How does a small protein get a grip on a surface made mostly of loops and crowded with carboxylates? Acidic side chains are comfortable in water, and burying them has a price. That is the problem posed by our site on a bacterial protein, the IS1096 element passenger TnpR family protein. Every structure here is a model, and every effect on binding is predicted from those models rather than measured.

The target: MIWTFKIKLAFTPFTEQSWAAEIEIDSSATLEELHLAIQDAVEFENDHLYEFYISKTESSYHPSAIRFDDEEEGFYSSVTLENVYPLETGKSLYYLFDYGDNWLFKITKSRKKPHGPQQGISYPHRISEIGERPVQYPDFDE

The starting binder, an 81-residue miniprotein: MPRFRVYLIEGRELALILNRFSPPLNLAYDKEEKILYVIYEEDGEIKVEEKRMEFKEFKRIVKYGGELEVAGRKFDLRRYR

Folding the sequences together gives this model.
Amino acid sequence: MIWTFKIKLAFTPFTEQSWAAEIEIDSSATLEELHLAIQDAVEFENDHLYEFYISKTESSYHPSAIRFDDEEEGFYSSVTLENVYPLETGKSLYYLFDYGDNWLFKITKSRKKPHGPQQGISYPHRISEIGERPVQYPDFDE
Amino acid sequence: MPRFRVYLIEGRELALILNRFSPPLNLAYDKEEKILYVIYEEDGEIKVEEKRMEFKEFKRIVKYGGELEVAGRKFDLRRYR
Repeated sequence: MIWTFKIKLAFTPFTEQSWAAEIEIDSSATLEELHLAIQDAVEFENDHLYEFYISKTESSYHPSAIRFDDEEEGFYSSVTLENVYPLETGKSLYYLFDYGDNWLFKITKSRKKPHGPQQGISYPHRISEIGERPVQYPDFDE
Repeated sequence: MPRFRVYLIEGRELALILNRFSPPLNLAYDKEEKILYVIYEEDGEIKVEEKRMEFKEFKRIVKYGGELEVAGRKFDLRRYR
């Protein structure tokens, strides 16, 4: 089934900024495929490490946080969105990209009705965007 | 402000990372060769040092902010936040 997710920029290393996108993705997709979908939606270069965690807050050190044992290579290729959802009430999925710059995104599963793949559509894909897309490598000439 | 950058060089050349160097420290890990490139500035020059490292160790150091030693220099990643 095709699920809809909201991807919201929760933290940026440079300036405060508001950005969100909605994406459609197959529910059998892996967390690695979700990572790639987020990279495509925000138009980043997919050139750093990333991780996912589940938490009531943005902090992965909150007592409620569930951190994946992701030290094994290929771990995120073995966990599907159907394995992750539904989440415990009050928790969200977080996506941390780049351990240096700490780009953080909050992922919320939409209440939009799941549907079958639509003809002529490649999944995953971005269906909406709100706010200005962040620049991964801003020019700091000043 | 970011104080270091950490790259995976799967399909990216080291030369591209050097052209985009952001002081004081950049790390680039080659998963195929299992080599960590430690890139830093010393006396106005960009230095590149190599250290053989398993992916698990590299990920642990960058994820938790460990200490990295190469060519007699020590880098505490917690200080580059």

This binder has no reliable modelled position on the target. Each round edits the best design so far, the parent sequence, and is compared with it.

## Round 1

With P2R+Y7R, predicted affinity falls. These arginines, in the binder's opening loop and first strand, leave the placement as uncertain as before, so contacts offer no explanation. We keep the starting sequence.

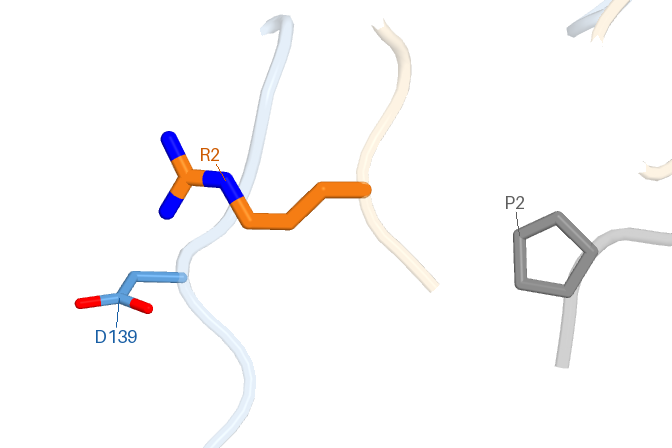
P2R near target Asp139, with the old binder overlaid on the new pose; in close-ups, old side chains are gray, new ones orange and target residues blue. The close-ups each come from a single predicted structure, whose polar contacts are dashed; a bond that most other predictions lack is treated as absent in the text.

## Round 2

K56R+K74R is expected to enhance affinity, and becomes the parent sequence. The binder now has a credible placement. Its Arg56, on the second helix, grazes target Glu71, while its Arg74, on the sixth strand, makes no lasting contact. Both edits conserve charge, and so slight a contact hardly explains the gain.

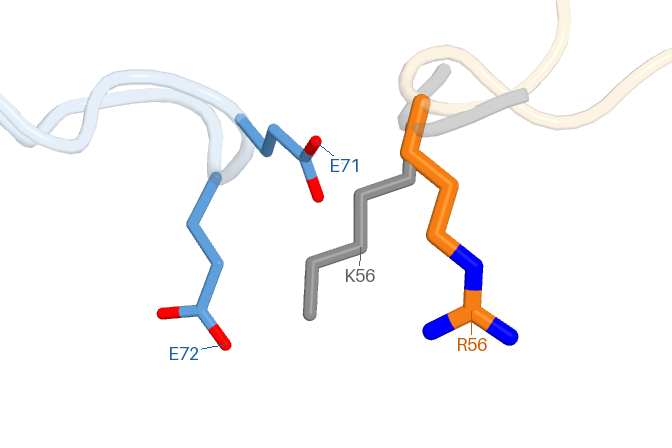
K56R with target Glu71 and Glu72.

## Round 3

R20T+R60I is strongly disfavored by the calculation. In the parent sequence, first-helix Arg20 forms salt bridges with target Glu45 and Asp47 and rests against target Tyr137; second-helix Arg60 brushes target Glu71. The variant cannot be placed reliably, plausibly because neutral threonine and isoleucine cannot pair with those acids.

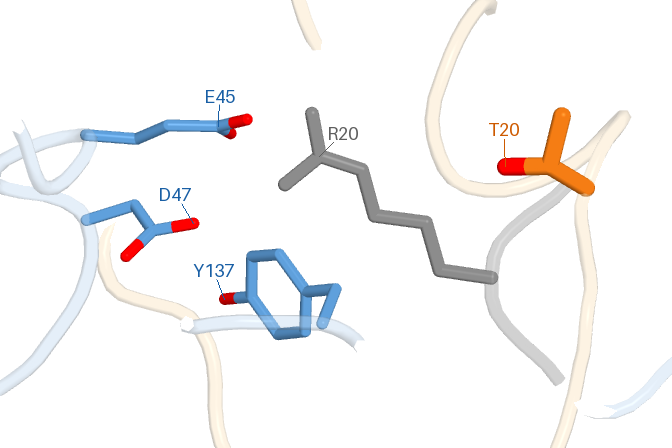
R20T overlaid on the earlier pose, with target Glu45, Asp47 and Tyr137.

## Round 4

Predicted affinity rises with E54S+F58L, and we carry both forward. Binder loop position 54 has no stable contact either way. On the second helix, Leu58 meets target Leu49 as phenylalanine did, while binder Lys59 and Val62 lose touch with it. Binder Arg56 gains a salt bridge to target Glu71. Shedding a negative charge may help, but neither edit is tested alone.

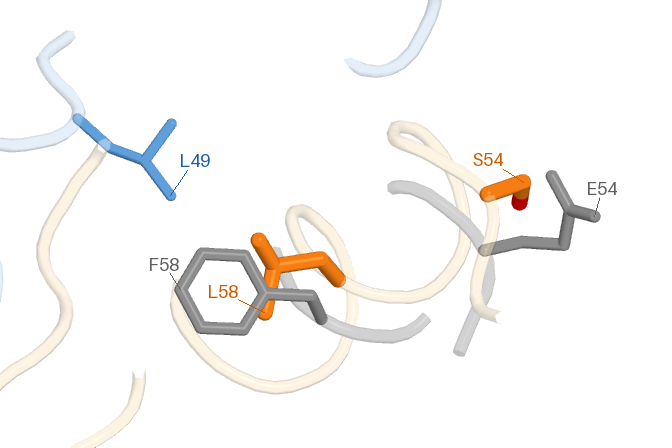
F58L and E54S with target Leu49.

## Round 5

P2V+R56K leaves predicted affinity about the same, so the parent sequence stays. Binder position 2 remains out of contact. Binder Arg56 forms salt bridges with target Glu71 and Glu72; lysine touches both and keeps the bridge to Glu72. Either positive side chain seems serviceable here.

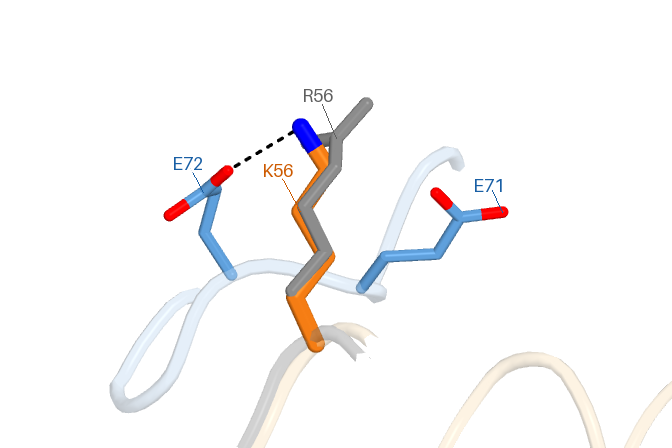
R56K with target Glu71 and Glu72.

## Round 6

P2S+Y7D is expected to reduce affinity. Binder Ser2, like the proline, finds no steady partner. Binder Tyr7 lies against target Asp47 and His48, but aspartate does not, perhaps repelled by Asp47. The binder shifts, and its Val6 and Leu8 lose their backbone hydrogen bonds to that target loop. New contacts from binder Leu16 and Ile17 apparently do not compensate.

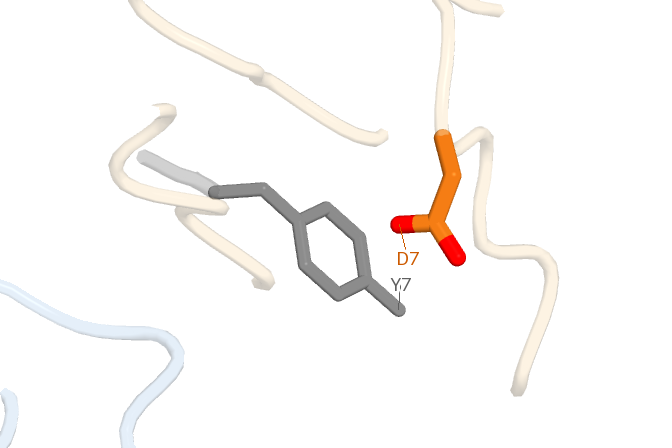
Y7D, with the old binder overlaid on the new pose and no target residue close enough to draw.

## Round 7

The calculation disfavors L8F+R20M. On the binder's first strand, Leu8 makes a backbone hydrogen bond with target Asp47 and nestles against target His48 and Leu49. Phenylalanine keeps none of this, possibly because its ring fits poorly. Binder Met20 also loses arginine's contacts, including the salt bridges, so either edit could be responsible.

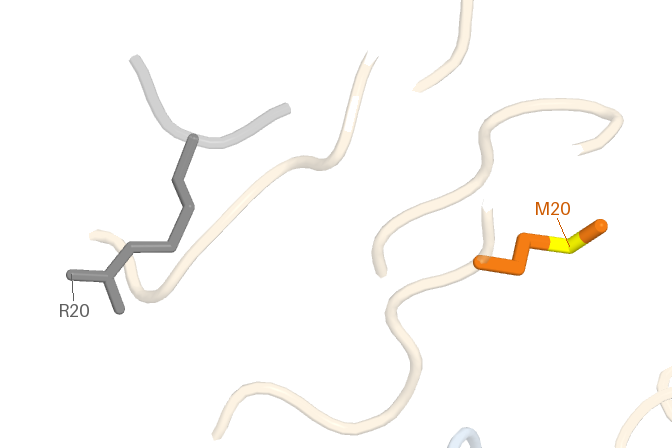
R20M, with the old binder overlaid on the new pose and no target residue within drawing range.

## Round 8

For R20L+R79K, predicted affinity falls. Binder loop position 79 has no regular partner before or after. Binder Leu20 gives up the contacts with target Glu45, Asp47 and Tyr137, although binder Tyr64 gains a hydrogen bond to target Glu71. Threonine, methionine and leucine together suggest that this pose depends on the charge at position 20.

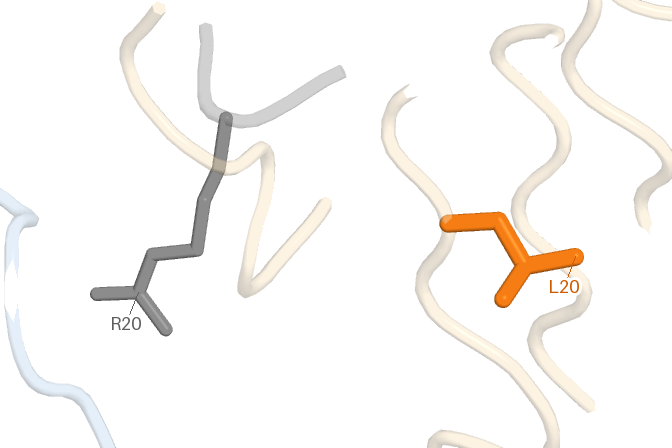
R20L, with the old binder overlaid on the new pose and no target residue near enough to show.

## Round 9

V6K+R56H is expected to lower affinity. Binder Val6 has a backbone hydrogen bond to target His48; lysine only skims target Glu45 and Asp47. Binder His56 still touches target Glu71 but forms no salt bridge, consistent with histidine being mostly neutral. The pose moves, and binder Tyr7 and Leu8 lose contacts with target Asp47, despite new salt bridges from binder Arg5 and Lys63.

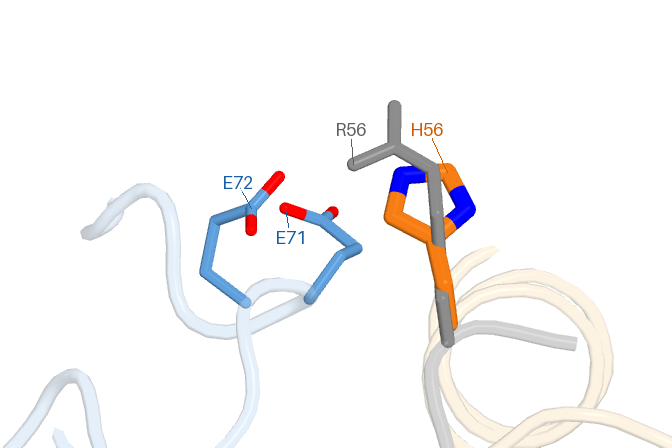
R56H with target Glu71 and Glu72.

## Round 10

With P2S+F55Y, predicted affinity rises sharply, giving us a new parent sequence. Where proline had no partner, binder Ser2 hydrogen-bonds to target Asp98 and Asp101, with backbone bonds to Asp101 as well. On the second helix, Tyr55 keeps phenylalanine's contacts with target Glu71, Glu72 and Glu73 but leaves Leu49. Its hydroxyl may suit those polar surroundings.

The whole binder repositions. Its Met1 reaches target Phe14 and Tyr137, its Arg5 settles against target Asp47, and the backbone bond from Leu8 to that aspartate gives way as the first strand realigns. Ser2 made no such bonds alongside Y7D, so its role seems to depend on context, and the credit belongs to the pair.

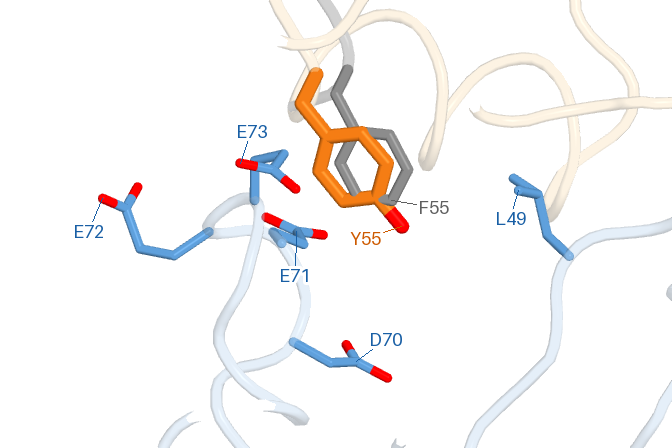
F55Y with target Leu49, Asp70, Glu71, Glu72 and Glu73.

## Round 11

L8M+R56E is expected to reduce affinity greatly. In the parent sequence, Leu8 touches target Leu49 and Arg56 pairs with target Glu71. The variant has no dependable placement. Methionine remains hydrophobic, so the likelier cause is the charge reversal, which would set one carboxylate against another.

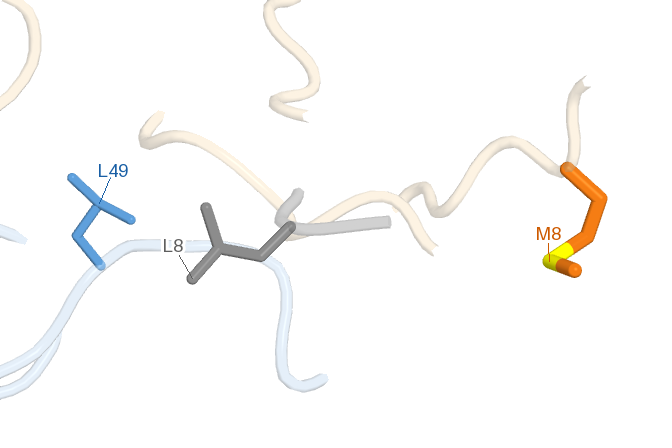
L8M overlaid on the earlier pose, with target Leu49.

## Round 12

Predicted affinity drops steeply with R5S+Y7S. Binder Arg5 forms a salt bridge with target Asp47 and leans on target Tyr137, while binder Tyr7 also covers Asp47. The serines merely graze target His48 and Asp47, respectively, and are probably too short to substitute. Binder Met1 and Ser2 lose contacts too, despite small gains along the neighboring residues.

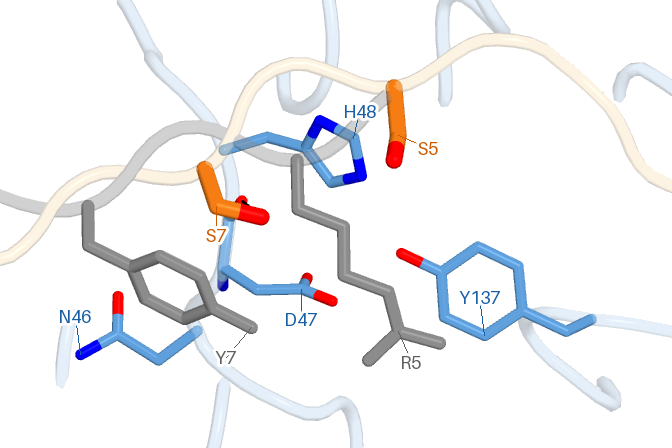
R5S and Y7S with target Asn46, Asp47, His48 and Tyr137.

## Round 13

The calculation strongly disfavors F4T+K63L. Binder Phe4, in the opening loop, only brushes target His48. Binder Lys63, on the second helix, pairs with target Glu51 and lies against target Tyr99, though close to the like charge of target Arg67. Leucine cannot make that salt bridge, which may help explain why the model no longer settles on a pose.

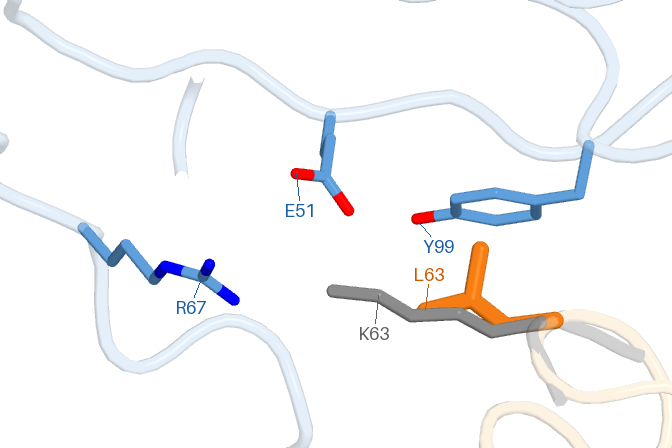
K63L overlaid on the earlier pose, with target Glu51, Arg67 and Tyr99.

## Round 14

Y7D+K59N brings a large fall in predicted affinity. Binder Lys59, on the second helix, forms a salt bridge with target Asp70, hydrogen-bonds to the backbone of target Tyr50 and touches target Tyr99. Asparagine lacks its reach and charge, while binder Asp7 would again put an acid beside target Asp47. The placement becomes unreliable.

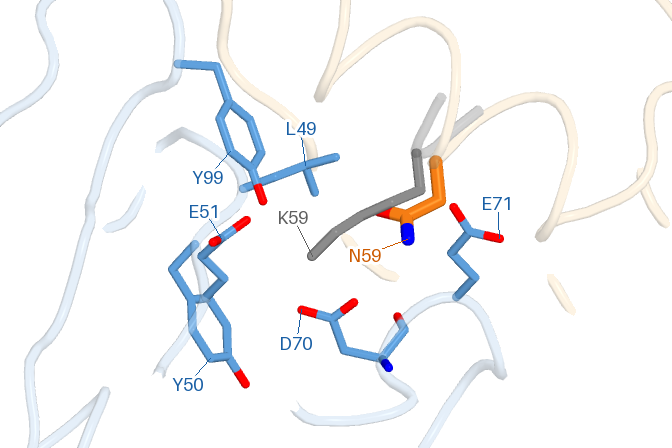
K59N overlaid on the earlier pose, with target Leu49, Tyr50, Glu51, Asp70, Glu71 and Tyr99.

## Round 15

F4L+V6T is expected to weaken binding substantially. Binder Val6 makes backbone hydrogen bonds with target Asp47 and His48 and touches target Leu49. Threonine loses all of these, binder Leu4 loses phenylalanine's light touch on target His48, and Met1 and Ser2 lose contacts as the binder moves. Threonine resembles valine in shape, so its polarity may matter, although Phe4 could also be supporting the binder's fold.

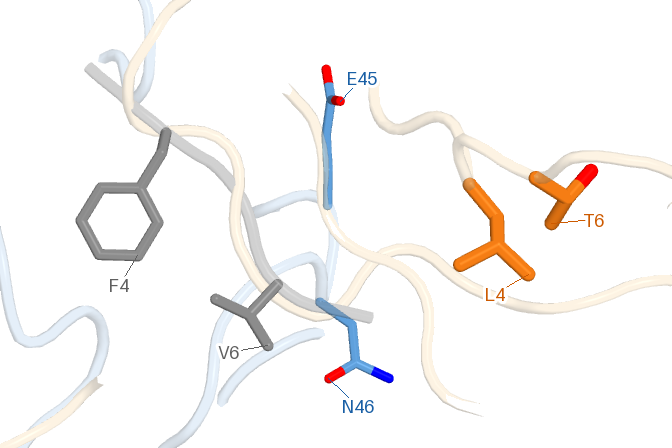
V6T and F4L, with the old binder overlaid on the new pose, near target Glu45 and Asn46.

## Round 16

With R5D+K63V, predicted affinity falls a long way. The edits remove the binder's charged partners for target Asp47 and Glu51, and no trustworthy pose remains. Aspartate probably adds repulsion at the first site, while valine cannot pair with the acid at the second.

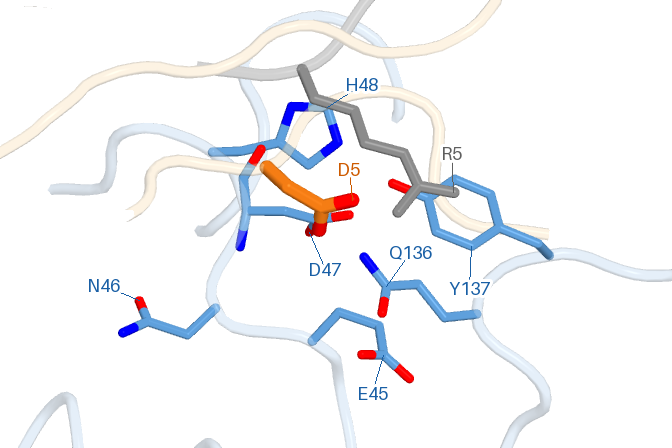
R5D overlaid on the earlier pose, with target Glu45, Asn46, Asp47, His48, Gln136 and Tyr137.

## Round 17

Y7Q+K59F is heavily disfavored by the calculation. Glutamine removes the binder ring that covers target Asp47, and phenylalanine cannot supply binder Lys59's bonds to target Asp70 and Tyr50. The pose is again uncertain. Neither polar nor aromatic replacements have served at position 59, suggesting a need for charge, though both came with an edit at position 7.

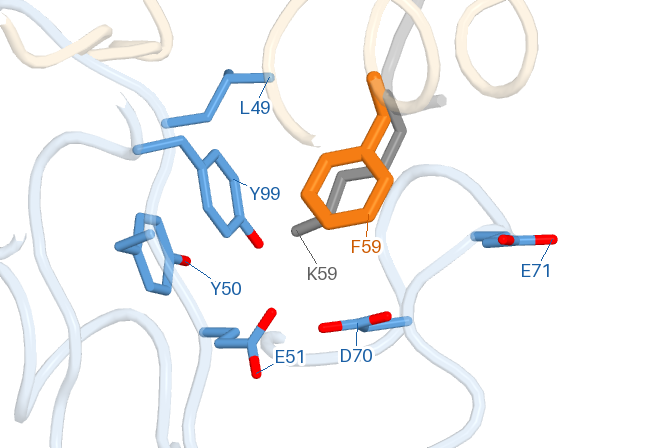
K59F overlaid on the earlier pose, with target Leu49, Tyr50, Glu51, Asp70, Glu71 and Tyr99.

## Round 18

We see a large predicted loss of affinity with R56I+R60E. Both binder arginines form salt bridges with target Glu71. Making one neutral and the other negative presumably turns attraction into repulsion, and the model finds no convincing placement.

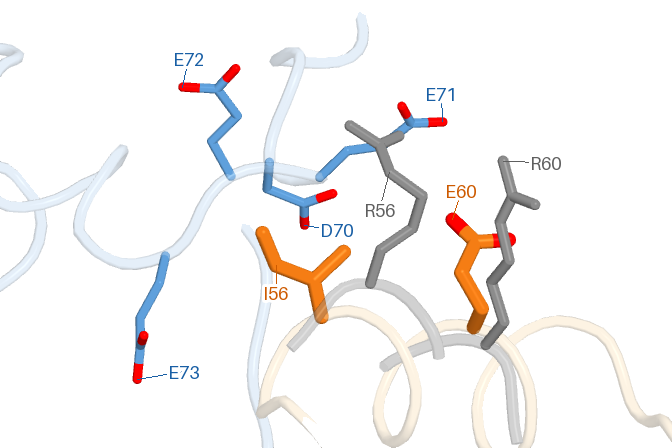
R56I and R60E overlaid on the earlier pose, with target Asp70, Glu71, Glu72 and Glu73.

## Round 19

M1L+R5A is expected to reduce affinity markedly. Binder Met1 lies among target Phe14, Tyr137, Pro138 and Phe140; branched leucine retains only Phe140. Binder Ala5 loses arginine's hold on target Asp47 and Tyr137 and just skims His48, while binder Arg81 lets go of target Tyr99 and Gly100. Both edits shorten the reach toward Tyr137, and either may contribute.

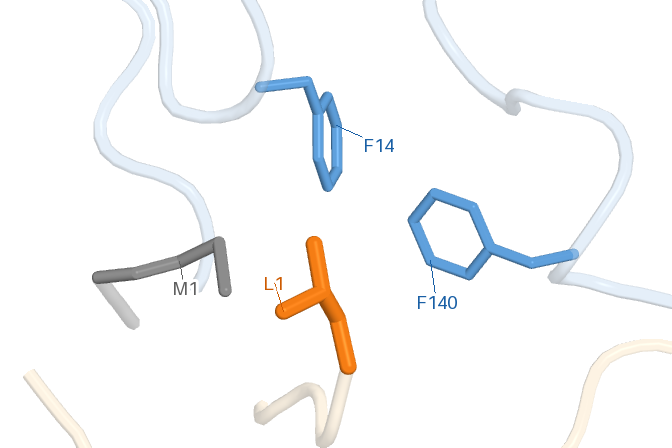
M1L, with the old binder overlaid on the new pose, near target Phe14 and Phe140.

## What the target asks for

The best design comes from round 10 and carries P2S+E54S+F55Y+K56R+F58L+K74R. It has a confidently modelled interface and far higher predicted affinity than the start.

Its sequence: MSRFRVYLIEGRELALILNRFSPPLNLAYDKEEKILYVIYEEDGEIKVEEKRMSYRELKRIVKYGGELEVAGRRFDLRRYR

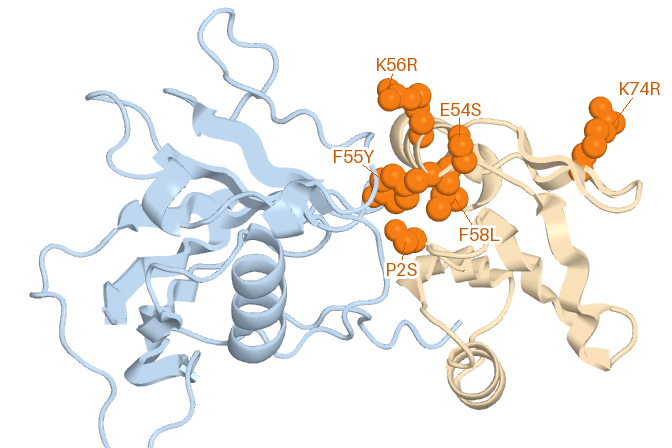
The final complex, with the target pale blue, the binder pale orange and side chains that differ from the start as orange spheres.

Because edits came in pairs, individual preferences remain inferences. At the binder's N-terminus, the predictions favor flexible, hydrophobic Met1 against the target's aromatic patch and small, polar Ser2 beside target Asp98 and Asp101. Along the first strand, they favor Arg5 and Tyr7 against target Asp47, with nonpolar Val6 and Leu8 meeting target Leu49 and the Val6 backbone bonding to the adjoining target loop.

On the binder's second helix, they favor Tyr55 against the target's glutamate loop, Val62 by target Leu49, and long positive side chains: Arg56 and Arg60 for target Glu71, Lys59 for target Asp70, and Lys63 for target Glu51. Binder Arg20 appears important in the earlier pose but makes no steady contact in the final one.

The predictions argue against acids at binder positions 5, 7, 56 and 60, against neutralizing the interface's arginines and lysines, and against shrinking Phe4 or Tyr7. Extra arginines did not help in the first round, so what they favor is positive charge placed within reach of a particular carboxylate, supported by backbone hydrogen bonds and close nonpolar contact.